Designing an antibody Fv against a Bacillus subtilis EIIA domain

How can an antibody grip a surface where oily side chains lie among histidines, acids and lysines? Covering hydrophobic groups is generally favorable, but a polar group that loses its water needs a new partner. This is the problem posed by our target, the EIIA type-1 domain of the glucose-specific PTS component EIICBA from Bacillus subtilis.

Target sequence: DQVFSGKMMGDGFAILPSEGIVVSPVRGKILNVFPTKHAIGLQSDGGREILIHFGIDTVSLKGEGFTSFVSEGDRVEPGQKLLEVDLDAVKPNVPSLMTPIVFTN

Starting Fv: VH: EVQLVQSGAEVKKPGSSVKVSCKASGGTFSSYAISWVRQAPGQGLEWMGVIYPSSGGTNYAQKFQGRVTITADESTSTAYMELSSLRSEDTAVYYCARGGSFFFSGALAYWGQGTLVTVSS VL: NFMLTQPHSVSESPGKTVTISCTRSSGNIGEGFVQWYQQRPGSAPTTVIYENKKRPSGVPDRFSGSIDSSSNSASLTISGLKTEDEADYYCQSADYIKKVIVFGGGTKLTVL

All structures and binding effects here come from computation, not experiment. Binder residues are marked VH or VL, and numbering is sequential along each chain. Each trial alters the current lead, which is initially the starting Fv.

Trial 1. VL F33 rests against target N32 and F34, and VL K54 forms a salt bridge with target E72. In the model, do VL F33Q and K54H tighten or loosen the complex?

Prediction: They loosen it greatly. No reliable pose emerges. Losing the aromatic ring, the charge pair or both could be responsible.

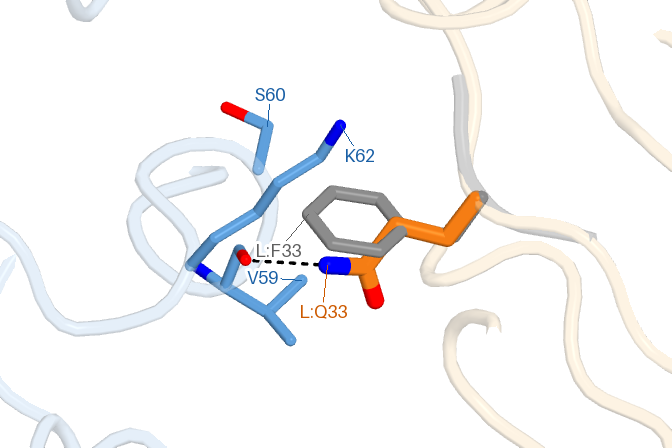
VL F33Q near target V59, S60 and K62, with the old binder overlaid on the new pose, the old side chain gray, the new one orange and target residues blue. Throughout, dashed lines are the polar contacts of just the one model drawn; some don't hold up in repeat predictions, and the text doesn't count them.

Trial 2. VH F103 touches target E49, T104 and N105, while VL E31 hydrogen-bonds to target H38 and H53. Do VH F103H and VL E31N improve recognition of the target?

Prediction: No; recognition is about the same, and the current lead stays. VH H103 keeps a backbone hydrogen bond to target E49, and VL N31 still bonds to both histidines, suggesting that they can accept a neutral partner.

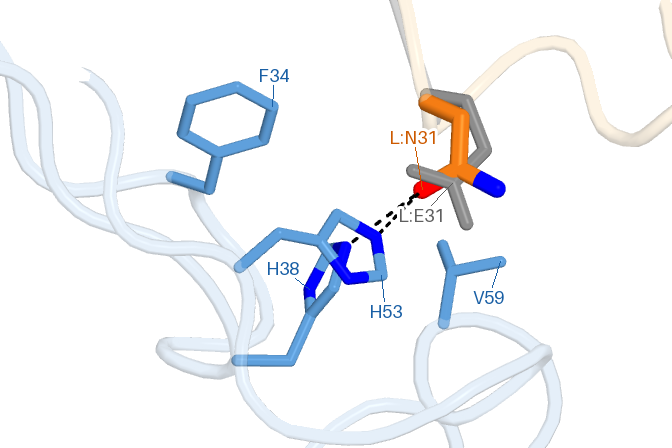
VL E31N beside target F34, H38, H53 and V59.

Trial 3. VH F102 lies against target L31, N32 and E49, and its neighbor VH F103 also meets target E49. How do VH F102N and F103Y change affinity?

Prediction: They probably lower it sharply. The model cannot place this binder with confidence, so contacts offer no explanation.

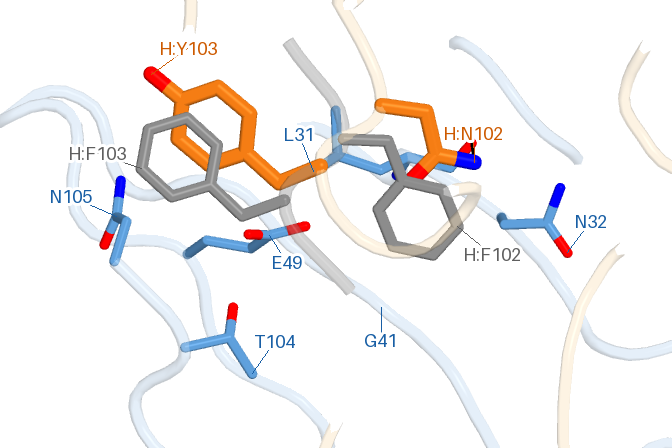
VH F102N and F103Y with target L31, N32, E49, T104 and N105.

Trial 4. VH Y52 grazes target T104, and VH S101 grazes target L31 and E49. VL I97 has no lasting contact, and VL K99 pairs with target D11. Do VH Y52F and S101E, with VL I97F and K99R, tighten or loosen the modelled complex?

Prediction: They loosen it. Yet VH F52 meets target N105, VH E101 pairs with target K29, and VL F97 covers target M9, L51, H53 and V102. VL R99 bonds to the backbone of target F103 in place of the salt bridge. Added contacts do not guarantee improvement, and no single substitution can be blamed.

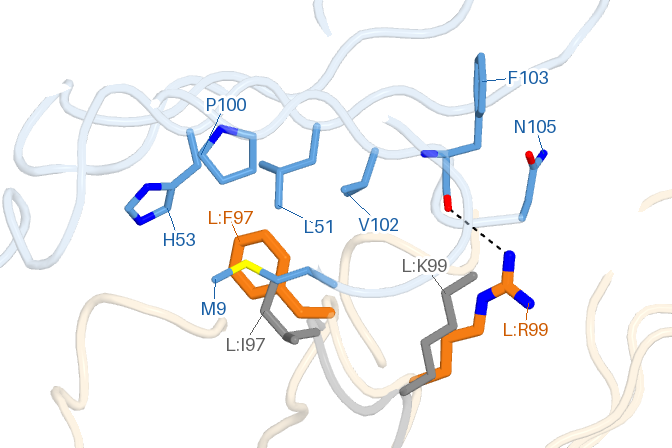
VL I97F and K99R with target M9, L51, H53, V102 and F103.

Trial 5. VH F103 bonds through its backbone to target E49, and VL Y96 leans on target L51. Do VH F103K and VL Y96F confer better recognition?

Prediction: No; recognition is essentially unaffected, and neither is kept. VH K103 forms a salt bridge with target E49, but the pose shifts. New hydrogen bonds from VH S54 and S55 to target N105 may offset the one lost between VL E31 and target H38.

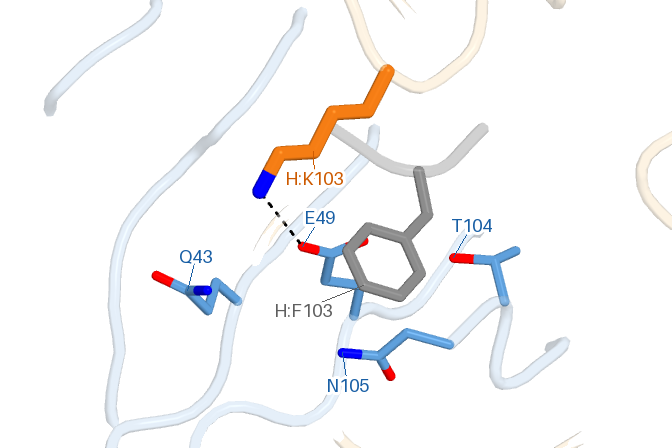
VH F103K with target Q43, E49, T104 and N105.

Trial 6. VH F103 contacts target E49, while VL N28, Y96 and K99 contact target V59, L51 and D11, respectively. What happens to affinity with VH F103R plus VL N28L, Y96S and K99M?

Prediction: It probably falls. The pose is too uncertain to read, though removing both a ring and a salt-bridging charge from CDR-L3 is a plausible cost.

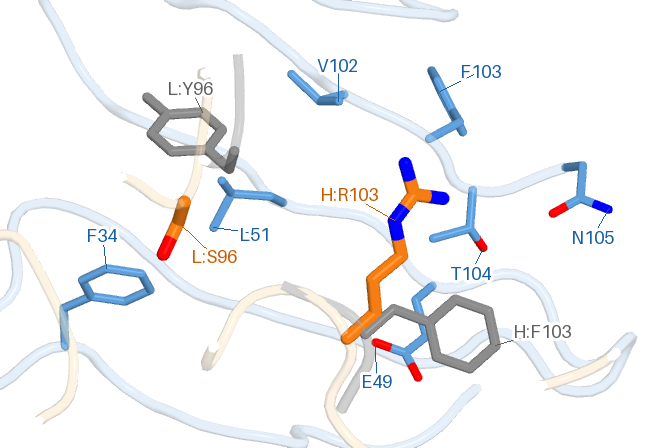
VH F103R and VL Y96S with target F34, E49, L51 and T104.

Trial 7. VH S105 and VL I97 have no stable partners, VL N28 touches target V59, and VL K99 pairs with target D11. Does VH S105F, with VL N28D, I97F and K99R, tighten or loosen the computed complex?

Prediction: The complex tightens, and this design becomes the current lead. VL F97 settles on target L51, H53, P100 and V102, a largely hydrophobic patch that should suit a broad ring. VL D28 and R99 keep their predecessors' contacts, and VH F105 only brushes the target. Elsewhere, VH Y52 bonds to the backbone of target T104, and VL F33 reaches target P35. Both CDR-L3 substitutions also appear in trial 4, so the accompanying changes seem to matter.

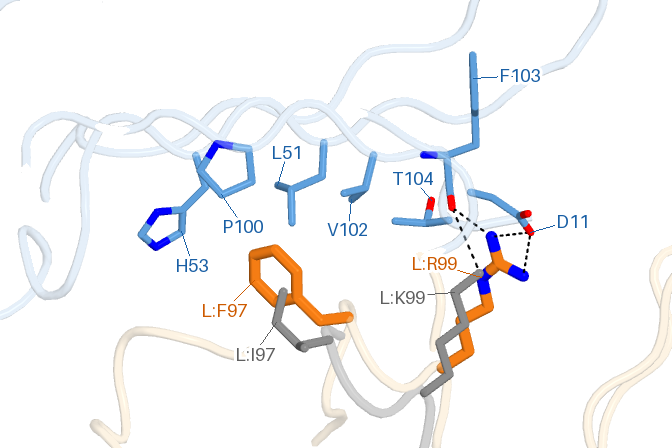
VL I97F and K99R with target D11, L51, H53, P100 and V102.

Trial 8. VH F105 skims target E49 and T104, and VL D28 touches target V59. Do the reversions VH F105S and VL D28N improve recognition?

Prediction: No, recognition worsens. VL N28 still touches target V59, but VH S105 has no steady partner, and the recently gained contacts of VH Y52 and VL F33 vanish. At least one of the replaced residues apparently helps to seat the binder.

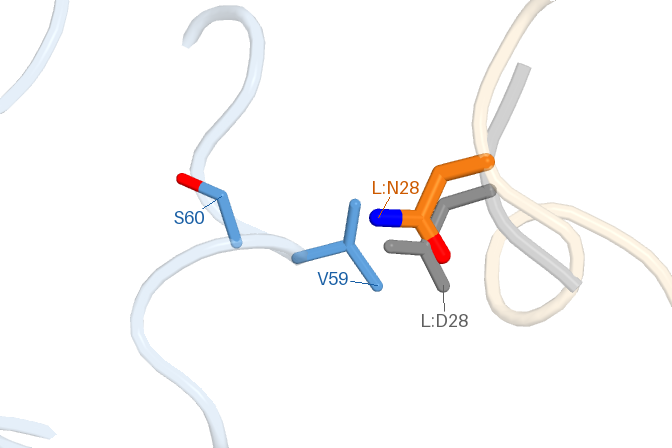
VL D28N beside target V59 and S60.

Trial 9. VH F104 lightly touches target N32, G41 and L51, as VL G30 does target F34, H38 and V59. How do VH F104L and VL G30V affect affinity?

Prediction: They probably lower it. VH L104 contacts target E49 and T104, and VL V30 meets target V59. However, VL E51 loses its hydrogen bond to target N32 and VL R99 its salt bridge to target D11, which may outweigh the added packing.

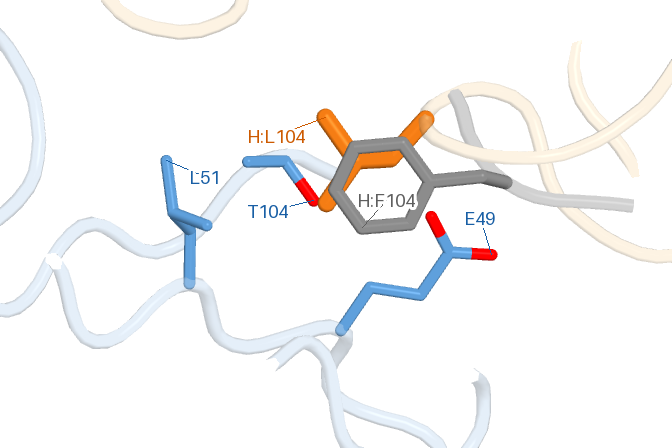
VH F104L near target E49, L51 and T104, with the old binder overlaid on the new pose.

Trial 10. VL E31 bonds to target H38 and H53. VL E51 bonds to target N32 but sits near the like charge of target E72. Do VL E31W and E51L tighten or loosen the modelled complex?

Prediction: They loosen it greatly, leaving no dependable pose. Neither new side chain can accept hydrogen bonds as glutamate does, and tryptophan is much bulkier. These costs may overwhelm any relief from charge repulsion.

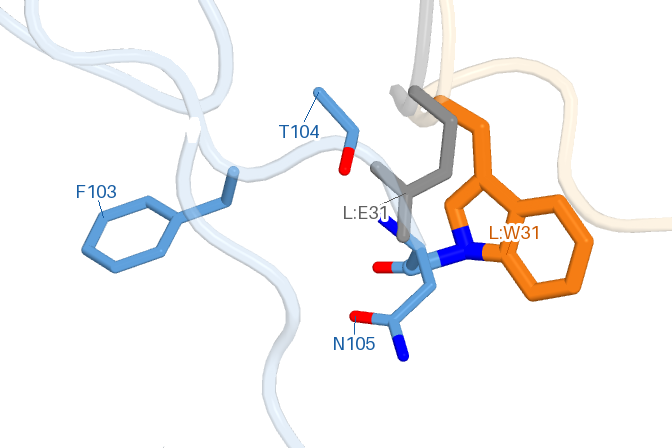
VL E31W near target F103, T104 and N105, with the old binder overlaid on the new pose.

Trial 11. VL G30 grazes target F34, H38 and V59, while VL Y96 rests on target F34 and L51. Do VL G30L and Y96Q confer improved recognition?

Prediction: No; recognition is about the same, so the current lead stays. VL L30 presses against target V59, whereas VL Q96 makes only glancing contact. A gain at one position may cancel a loss at the other.

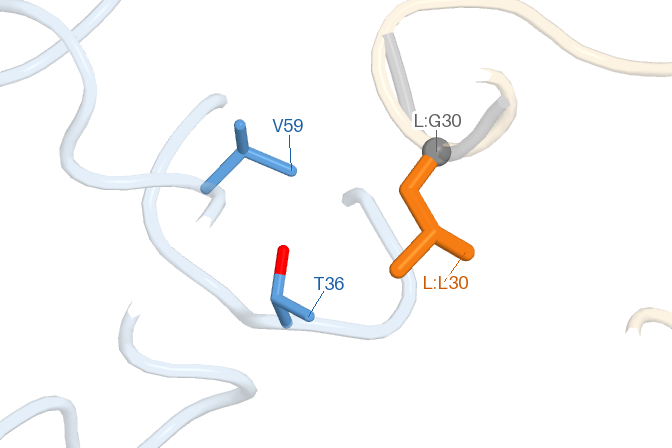
VL G30L beside target T36 and V59.

Trial 12. VH F105 brushes target E49 and T104, and VH A109 has no lasting contact. How do VH F105S and A109D change affinity?

Prediction: They probably reduce it. Neither new residue engages the target, and VH Y52, VL F33 and VL Y96 lose the same contacts as in trial 8. Both trials include VH F105S, hinting that this ring supports the interface indirectly, although neither tests it alone.

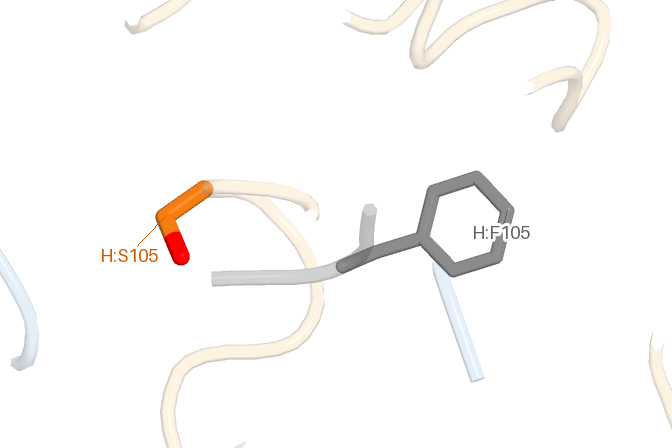
VH F105S, with the old binder overlaid on the new pose and no target residue close enough to draw.

Trial 13. VH S101 now has no steady partner, and VL D28 lies against target V59. Do VH S101P and VL D28N tighten or loosen the computed complex?

Prediction: They loosen it slightly. VH P101 stays unengaged and VL N28 still meets target V59. VH F105 gains packing, while VL F97 loses contact with target L51. Proline may reshape CDR-H3, or the missing negative charge may matter.

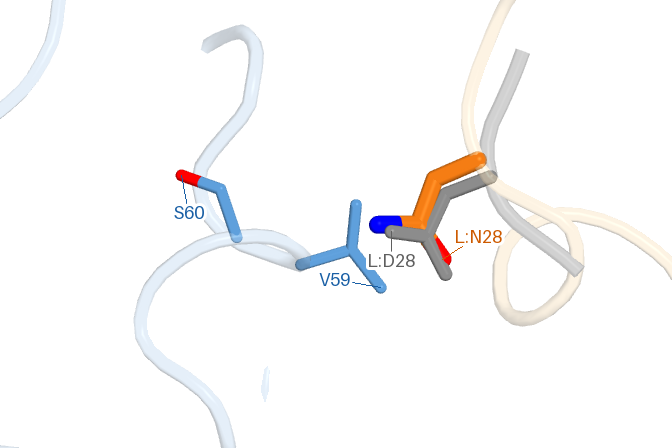
VL D28N with target V59 and S60.

Trial 14. VL D28 touches target V59, and VL F97 covers target L51, H53, P100 and V102. VL P56 and K98 make no stable contact. Do VL D28N, P56A, F97I and K98S improve recognition?

Prediction: No, recognition worsens. The pose shifts, VL I97 lies on target M8 and M9, and VL E31 loses its bond to target H38. The smaller, branched isoleucine may be unable to span the patch that the ring covers, though the other substitutions could contribute.

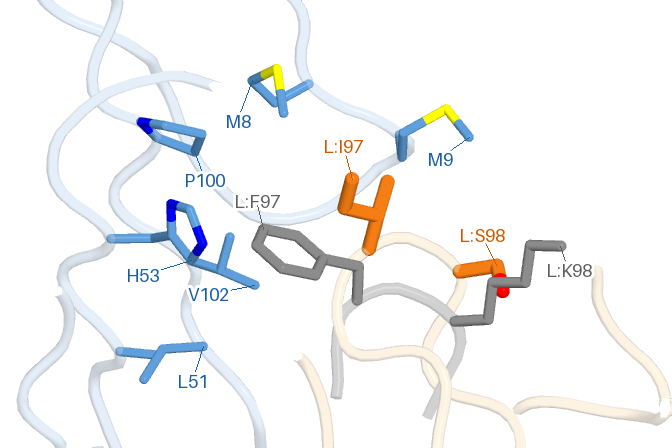
VL F97I and K98S with target M8, M9, L51, H53, P100 and V102.

Trial 15. In the current lead, VH F102 only skims target L31, N32 and E72, and VH F103 has no lasting contact. How do VH F102Q and F103K change affinity?

Prediction: They probably raise it, and both join the current lead. VH Q102 rests against target Q43, while VH K103 lightly touches target L31, N32 and E49. Polar side chains may suit this largely polar edge better than underused rings, although the sparse contacts do not settle the reason.

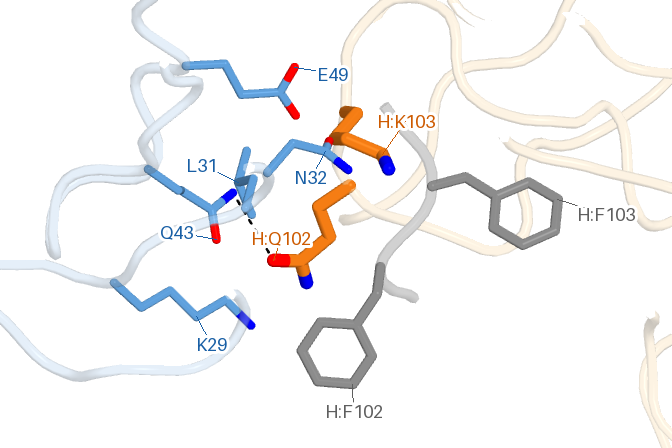
VH F102Q and F103K near target L31, N32, Q43 and E49, with the old binder overlaid on the new pose.

Trial 16. VH G99 has no stable target partner, and VL G30 just reaches target F34, H38 and V59. In the model, do VH G99T and VL G30L tighten or loosen the complex?

Prediction: They tighten it slightly, and both are carried forward. VH T99 remains unengaged, VL L30 covers target P35 and V59, and VL D28 gains a salt bridge to target K62. Leucine plausibly adds hydrophobic contact that glycine cannot. Similar packing brings no net gain in trials 9 and 11, where an aromatic residue is removed at the same time.

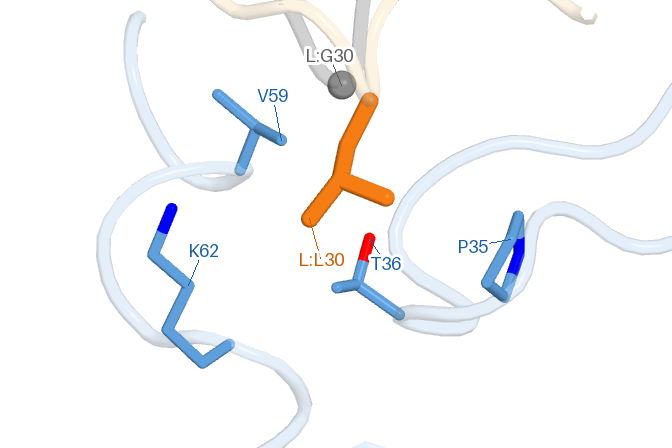
VL G30L with target P35, T36, V59 and K62.

Trial 17. VL F97 spans target M9, L51, H53, P100 and V102, and VL R99 now leans on target T104. VH T99 and VL P56 lack steady contacts. Does VH T99L, with VL P56A, F97I and R99G, confer better recognition?

Prediction: No, recognition worsens. VL I97 makes a backbone hydrogen bond with target M9 but packs only against target P100, while VH L99 and VL G99 hardly reach the target. As in trial 14, reduced coverage of the hydrophobic patch is a likely contributor.

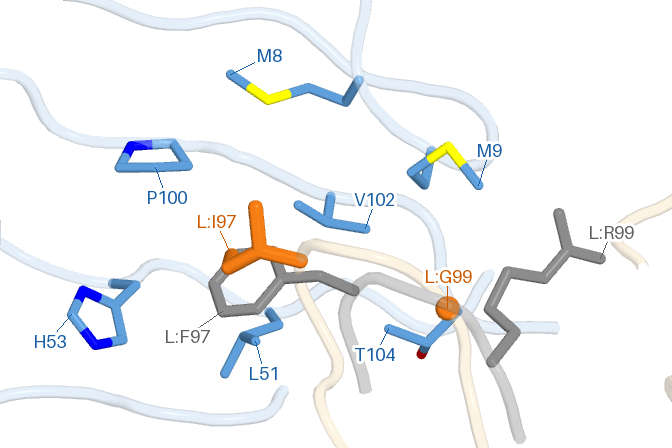
VL F97I and R99G with target M9, L51, H53, P100, V102 and T104.

The best design overall comes from trial 16. It carries VH G99T, F102Q, F103K and S105F, with VL N28D, G30L, I97F and K99R. Its predicted binding is far better than that of the starting Fv, and its interface is modelled with moderate confidence.

Final Fv: VH: EVQLVQSGAEVKKPGSSVKVSCKASGGTFSSYAISWVRQAPGQGLEWMGVIYPSSGGTNYAQKFQGRVTITADESTSTAYMELSSLRSEDTAVYYCARTGSQKFFGALAYWGQGTLVTVSS VL: NFMLTQPHSVSESPGKTVTISCTRSSGDILEGFVQWYQQRPGSAPTTVIYENKKRPSGVPDRFSGSIDSSSNSASLTISGLKTEDEADYYCQSADYFKRVIVFGGGTKLTVL

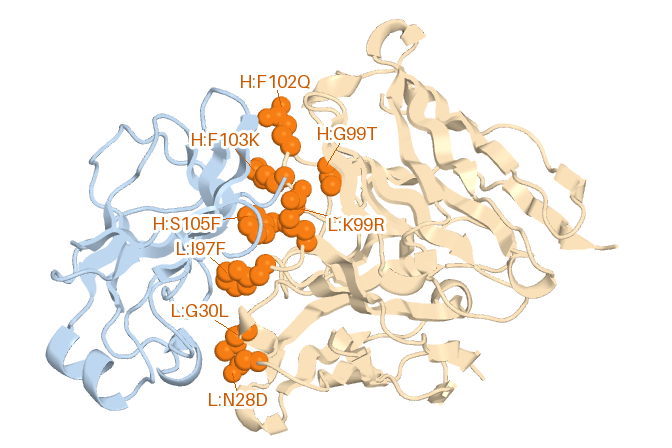
The whole final complex, with the target pale blue, the binder pale orange and side chains that differ from the start as orange spheres.

What does this target want from a binder? Every trial changes several residues, so individual preferences are inferences. The predictions favor an interface carried mainly by VL, with an aromatic ring at VL 97 over target M9, L51, H53, P100 and V102, and another at VL 33 against target N32, F34 and P35. Leucine at VL 30 and tyrosine at VL 96 extend this packing, though VL 96 tolerates phenylalanine or glutamine in some combinations.

Around that core, the predictions favor a hydrogen-bonding glutamate or asparagine at VL 31 for target H38 and H53, and a polar partner at VL 51 for target N32. An acid at VL 28 complements target K62, and a base at VL 54 complements target E72. On VH, they favor tyrosine at 52 for the backbone of target T104, phenylalanine at 105 against target N32 and G41, and glutamine and lysine at 102 and 103 once the rings there have little to touch.

The changes to avoid, by these predictions, are shrinking the rings at VL 97 or VH 105, removing the VL 33 ring together with the VL 54 charge, and replacing both VL 31 and VL 51 with hydrophobic side chains.